Engineer: What is the target, and where does the binder sit?

Analyst: It is a RimI-like ribosomal protein S18 acetylase from Allobranchiibius. The binder, a nanobody, covers a strand near the C-terminus and the loops and helices around it. Every structure and binding outcome here is computed rather than measured.

Engineer: The target sequence is: MIRERRQQDLDLLCEIAAALDVAPSSMSGTDPRAWLERDAVELAWVYDMAPVHVAPTTNVVGHVQLYRPTEASSIPALAVCTGRPAGALLAIGRFLIKPQAHDYGIARHLLKQSRSYIQRQGKTAVLDLNANSYLTAEFCEKYGFVDLPCEDPAVAPMIYVG

The starting nanobody, numbered sequentially rather than by an antibody scheme, is: QVQLVESGGGLVQPGGSLRLSCAASGFTLSDYTNSWVRQAPGEGFEWVSSITSSGRVVDGDSAKGRFTTSRDDAKNTLYLQMSNLQPEDTGVYYCATKLRGPDGLYLTSWGQGTQVTVSS

Each round makes substitutions in the parent, the best design so far. Does Y106F with L107I, both in CDR3, help or hurt?

Analyst: It hurts predicted binding. F106 keeps tyrosine's packing on target L129 and A156 and its backbone hydrogen bond to N130, but loses both the packing on target A137 and the hydrogen bond to that residue's backbone. I107 settles against target P153, which leucine only grazes. The missing hydroxyl is a plausible cause, though the substitutions are not separated. The start remains the parent.

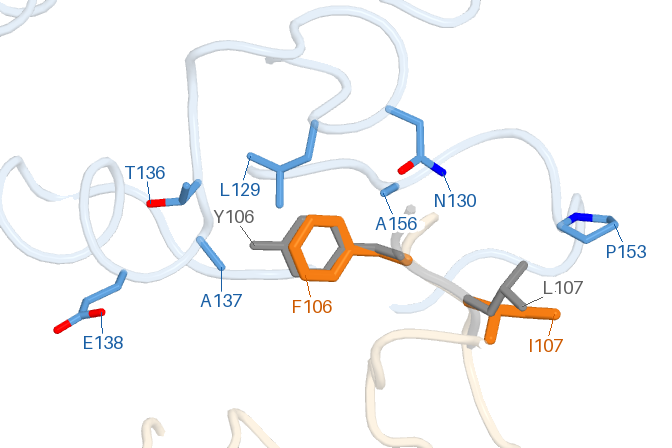
Y106F and L107I near target L129, A137 and P153, with old side chains gray, new ones orange and target residues blue. Here and below, any dashes link polar atoms that lie close in one sampled model; the discussion ignores those that don't recur across predictions.

Engineer: Is S35L in CDR1, together with L107F, a downgrade from the parent?

Analyst: No, a predicted upgrade, and both carry forward. S35 touches target P149, while the larger leucine also reaches L148, a nonpolar surface that should suit it. F107 makes no lasting contact. Elsewhere, binder T33 gains a hydrogen bond to target D147, and binder D61 loses its salt bridge to target R84. L35 is the likelier contributor, but it is not isolated.

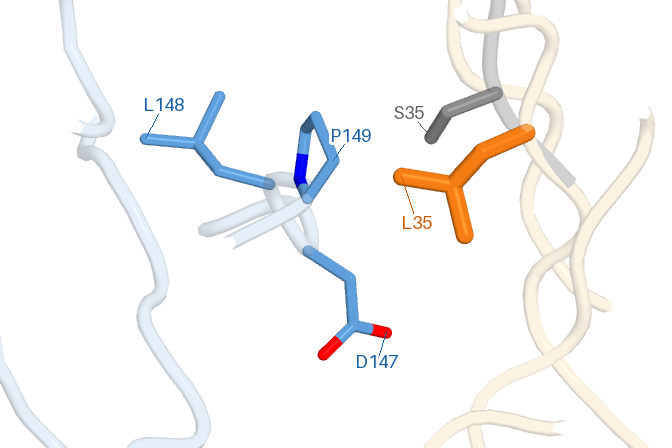
S35L beside target D147, L148 and P149.

Engineer: True or false: with K98R in CDR3, the nanobody no longer binds as well as the parent.

Analyst: False; it is predicted to bind better, and R98 is kept. Both side chains form a salt bridge with target D147 and a hydrogen bond to the L148 backbone. Arginine also rests against target A156, so its longer reach and flat guanidinium group may fill the space better while preserving the charge.

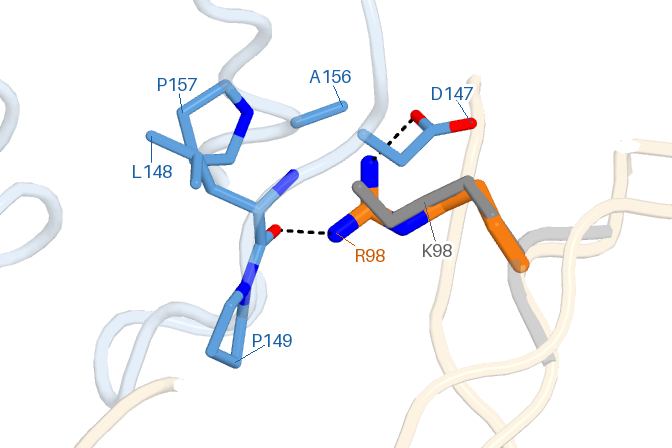
K98R near target D147, L148 and A156.

Engineer: Do L29M, S50T and L105Y, spread across the three CDRs, help or hurt?

Analyst: They help predicted binding, and all join the parent. L105 touches only target N130; tyrosine also reaches target V22 and S25 and hydrogen-bonds to the A23 backbone. T50 keeps serine's hydrogen bond to the target's D147 backbone, and position 29 has no stable contact either way. The tyrosine's added reach is the most visible explanation, although the gain belongs to the set.

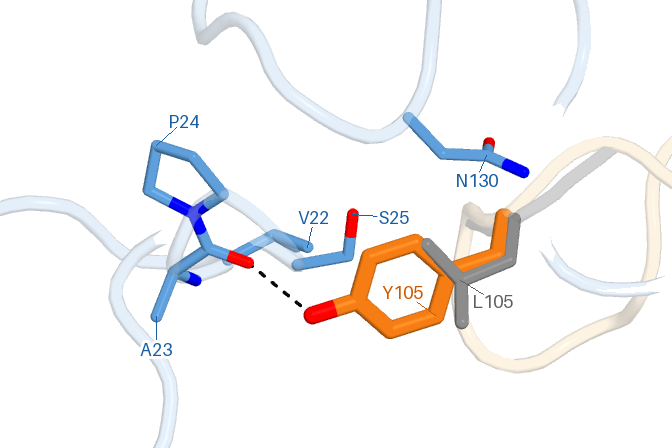
L105Y near target V22, A23, S25 and N130.

Engineer: Should N34T in CDR1 be considered a downgrade?

Analyst: Yes, a predicted downgrade, so N34 stays. Neither residue holds a contact with the target, so the effect is presumably indirect, perhaps through loop shape. Neighbouring binder T33 loses its hydrogen bond to target D147, and binder T52 leaves target E141, although new contacts appear elsewhere.

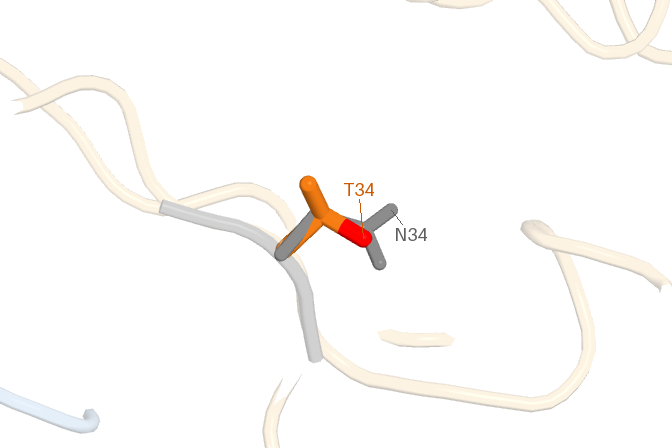
N34T, with no target residue close enough to draw.

Engineer: True or false: with T50Q in CDR2, binding falls below the parent's.

Analyst: True, it is predicted to bind less well, and T50 stays. Glutamine keeps the hydrogen bond to the target's D147 backbone and adds packing on V146 and D147. However, binder L35 comes away from target L148 and P149, suggesting that the longer side chain disturbs its neighbours' fit.

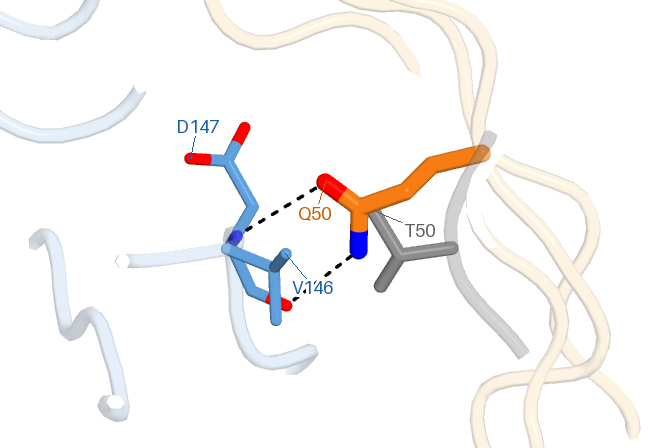
T50Q beside target V146 and D147.

Engineer: Does T50Y with R56S, both in CDR2, help or hurt?

Analyst: It hurts predicted binding badly, and neither is kept. Y50 lies against target E141 and V146 but gives up the hydrogen bond to the D147 backbone. S56 loses arginine's bond to the backbone of target G162, and binder T33 lets go of target D147. A bulky ring may fit poorly against this strand, though either substitution could contribute.

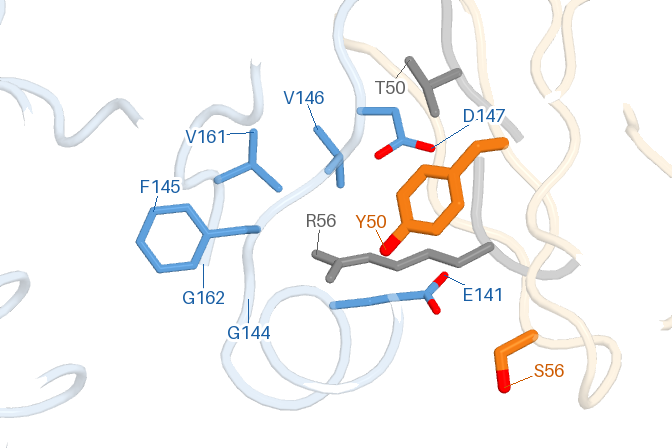
T50Y and R56S near target E141, V146, D147 and G162.

Engineer: Is R56K alone a downgrade?

Analyst: No, essentially a lateral move in the predictions, and the parent keeps R56. Lysine loses the hydrogen bond to target G162 and only brushes V161. That bond therefore seems dispensable, at least while a positive charge remains near the target's C-terminus.

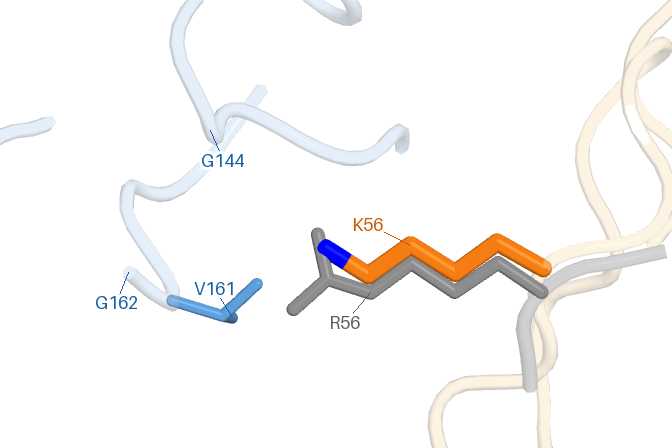
R56K near target G144, V161 and G162.

Engineer: True or false: with T50S, R98K and Y105L, all returns to starting residues, the nanobody binds less well.

Analyst: True, predicted binding weakens, and the parent stands. S50 still bonds to the target's D147 backbone. K98 keeps the salt bridge but loses target A156 and the hydrogen bond to L148, while L105 retains only target N130. This fits the earlier gains, and suggests that M29, still present in the binder, cannot supply them alone.

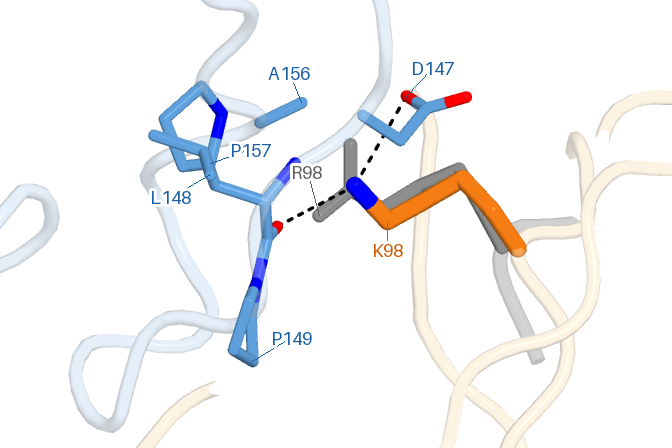
R98K near target D147, L148 and A156.

Engineer: Do T52H and R56T in CDR2, together with R98F, help or hurt?

Analyst: They hurt predicted binding greatly and are dropped. H52 touches target E141 just as threonine does, while T56 loses the bond to target G162. F98 still lies against target D147 and A156, but offers neither the salt bridge nor the hydrogen bond to L148. Covering a carboxylate with a nonpolar ring is probably costly, though its share is unknown.

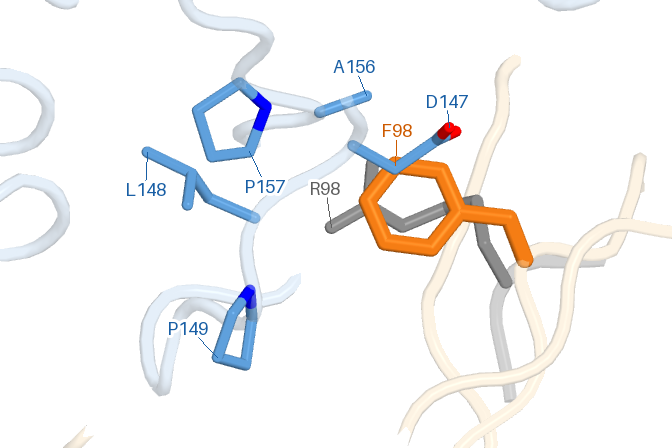
R98F near target D147, L148 and A156.

Engineer: Should the combination of L35S, T50S and Y105L count as a downgrade?

Analyst: Yes, a computed downgrade, leaving the parent unchanged. In the parent, L35 spans target D147, L148 and P149; serine reaches only P149. S50 now merely skims the strand without its hydrogen bond, and L105 gives up target V22, A23 and S25. Keeping binder R98 apparently does not make up for these smaller side chains.

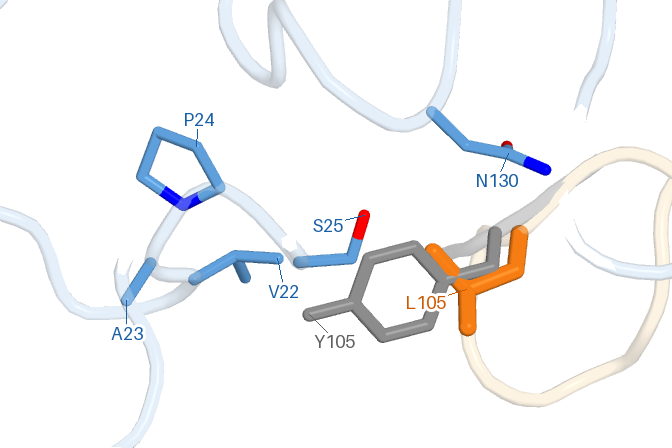
Y105L near target V22, A23, S25 and N130.

Engineer: True or false: with T52K and Y106I, the nanobody no longer matches the parent.

Analyst: True, it is predicted to bind far less well, and neither carries forward. K52 adds salt bridges to target E141 and D147, but binder T33 loses its hydrogen bonds to those same residues. I106 holds target L129, N130 and A156 while losing T136 and A137. Lysine may simply displace an existing partner, so new salt bridges need not mean a better interface.

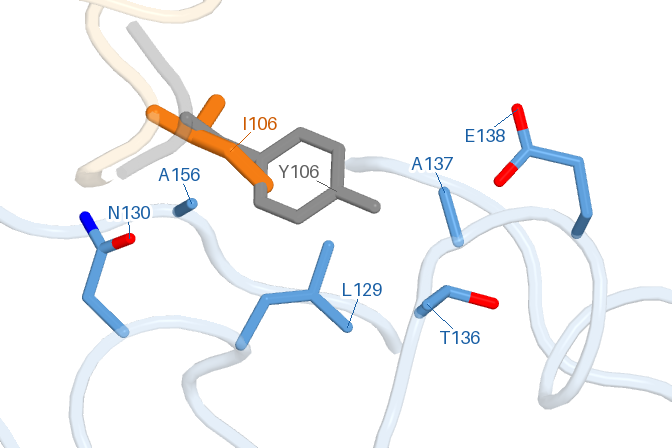
Y106I near target L129, T136, A137 and A156.

Engineer: Do T50V, R98P and Y106D help or hurt?

Analyst: They hurt severely in the predictions and are discarded. The nanobody has no reliable placement, so its new contacts cannot be read. Chemically, valine removes a hydroxyl, proline removes the positive charge facing target D147 and constrains the backbone, and aspartate replaces a well-packed ring with a negative charge. Any of these could matter.

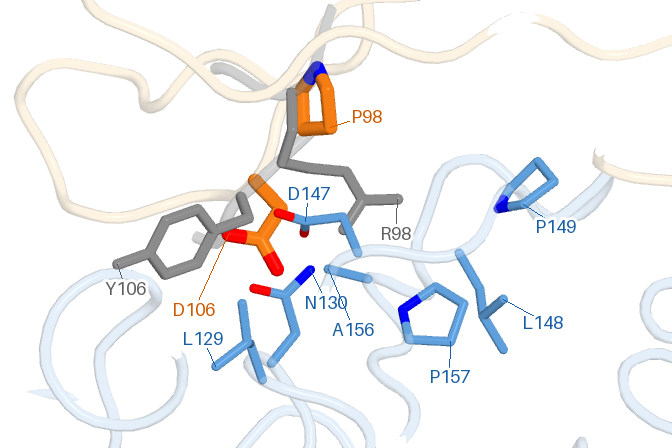
Y106D and R98P laid onto the parent's pose, near target L129, N130, D147 and A156.

Engineer: Is L35S with T50S a downgrade when binder Y105 is left in place?

Analyst: Yes, a predicted downgrade, so L35 and T50 stay. S35 again touches only target P149, S50 loses its bond to the target's D147 backbone, and binder F45 loses contacts with target C150 and E151. Serine at 50 does make that bond in other designs, including the start, so its grip seems to depend on its surroundings.

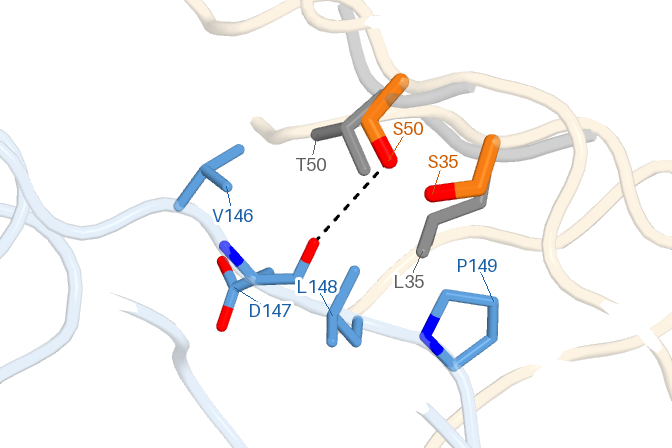
L35S and T50S along target V146, D147, L148 and P149.

Engineer: True or false: with R98T and F107V, binding is weaker than the parent's.

Analyst: True, it is expected to be weaker, and the parent is retained. The short, neutral T98 hardly reaches target D147, losing the salt bridge and the contacts with L148 and A156. Neither phenylalanine nor valine at 107 engages the target consistently, which points to arginine's removal as the likelier cause.

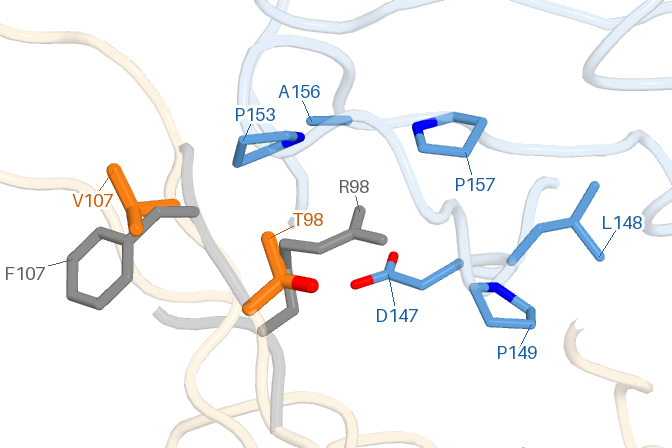
R98T and F107V near target D147, L148, P153 and A156.

Engineer: Do L35S, T50S and Y105R help or hurt?

Analyst: They hurt predicted binding heavily, and none is kept. The serines lose the same contacts as before. R105 keeps target S25 and the hydrogen bond to the A23 backbone, but loses V22 and N130. Since the serines alone cost less, arginine appears to add to the damage, perhaps because this patch prefers a neutral packing surface to a flexible, charged chain.

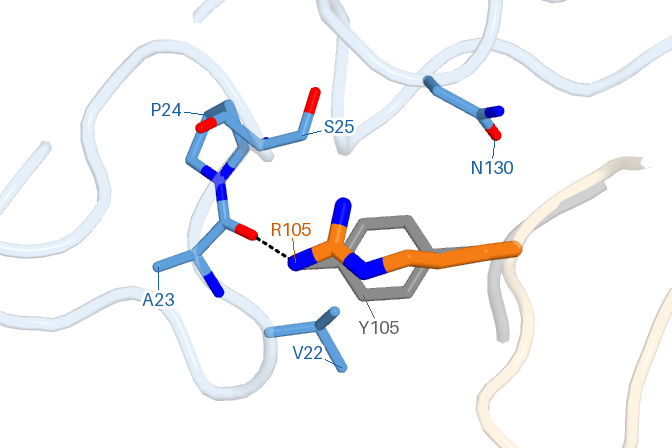
Y105R near target V22, A23, S25 and N130.

Engineer: Should T33R in CDR1, with Y106R, be considered a downgrade?

Analyst: Yes, a large predicted downgrade, and both are dropped. No trustworthy pose emerges, so contacts cannot explain it. In the parent, the small T33 bonds to target E141 and D147, and Y106 lies on a largely nonpolar patch. Arginine may be too long for the first spot or too polar for the second.

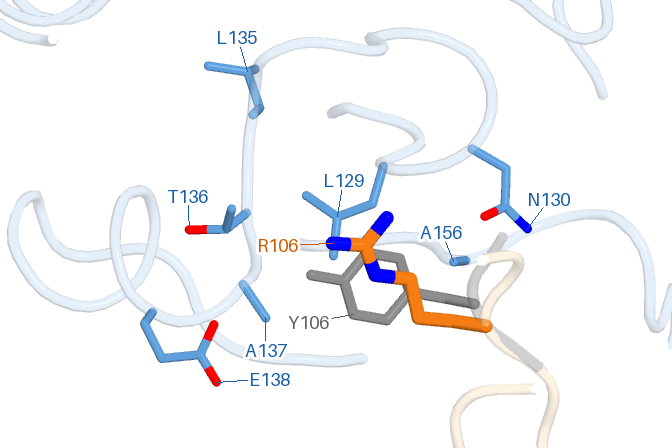
Y106R near target L129, T136, A137 and A156.

Engineer: Which design is best overall?

Analyst: The one from the fourth round, carrying L29M, S35L, S50T, K98R, L105Y and L107F. It is predicted to bind far better than the start, with a confidently modelled interface. Its sequence is: QVQLVESGGGLVQPGGSLRLSCAASGFTMSDYTNLWVRQAPGEGFEWVSTITSSGRVVDGDSAKGRFTTSRDDAKNTLYLQMSNLQPEDTGVYYCATRLRGPDGYYFTSWGQGTQVTVSS

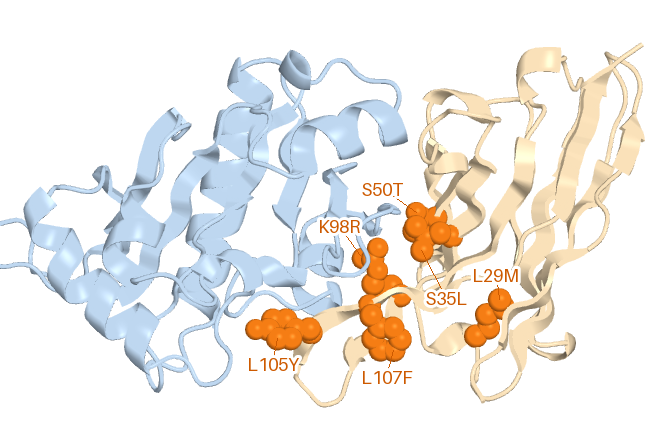
The final complex, with the target pale blue, the binder pale orange and side chains that differ from the start as orange spheres.

Engineer: What does this target want from a binder?

Analyst: The predictions favor a close fit around target D147, L148 and P149. On the binder, that means arginine at 98 for charge pairing and packing, the only gain isolated by a single substitution. It also means leucine at 35 for nonpolar contact, and small, hydrogen-bonding threonines at 33 and 50. Binder V37, F45, W47 and V58 pack around this core, and D61 pairs with target R84, though none of these is varied.

In CDR3, the predictions favor tyrosine at both 105 and 106, each combining ring packing with a hydrogen bond to the target backbone, at A23 and A137 respectively. Binder position 56 accepts lysine as well as arginine, while M29 and F107 have no demonstrated role.

They argue against larger side chains at binder position 50, neutral ones at 98, and charged ones at 105 or 106, although much of that evidence comes from combined substitutions. They also favor leaving binder N34 alone despite its lack of contacts, and avoiding new contacts that come at the expense of a neighbour's fit.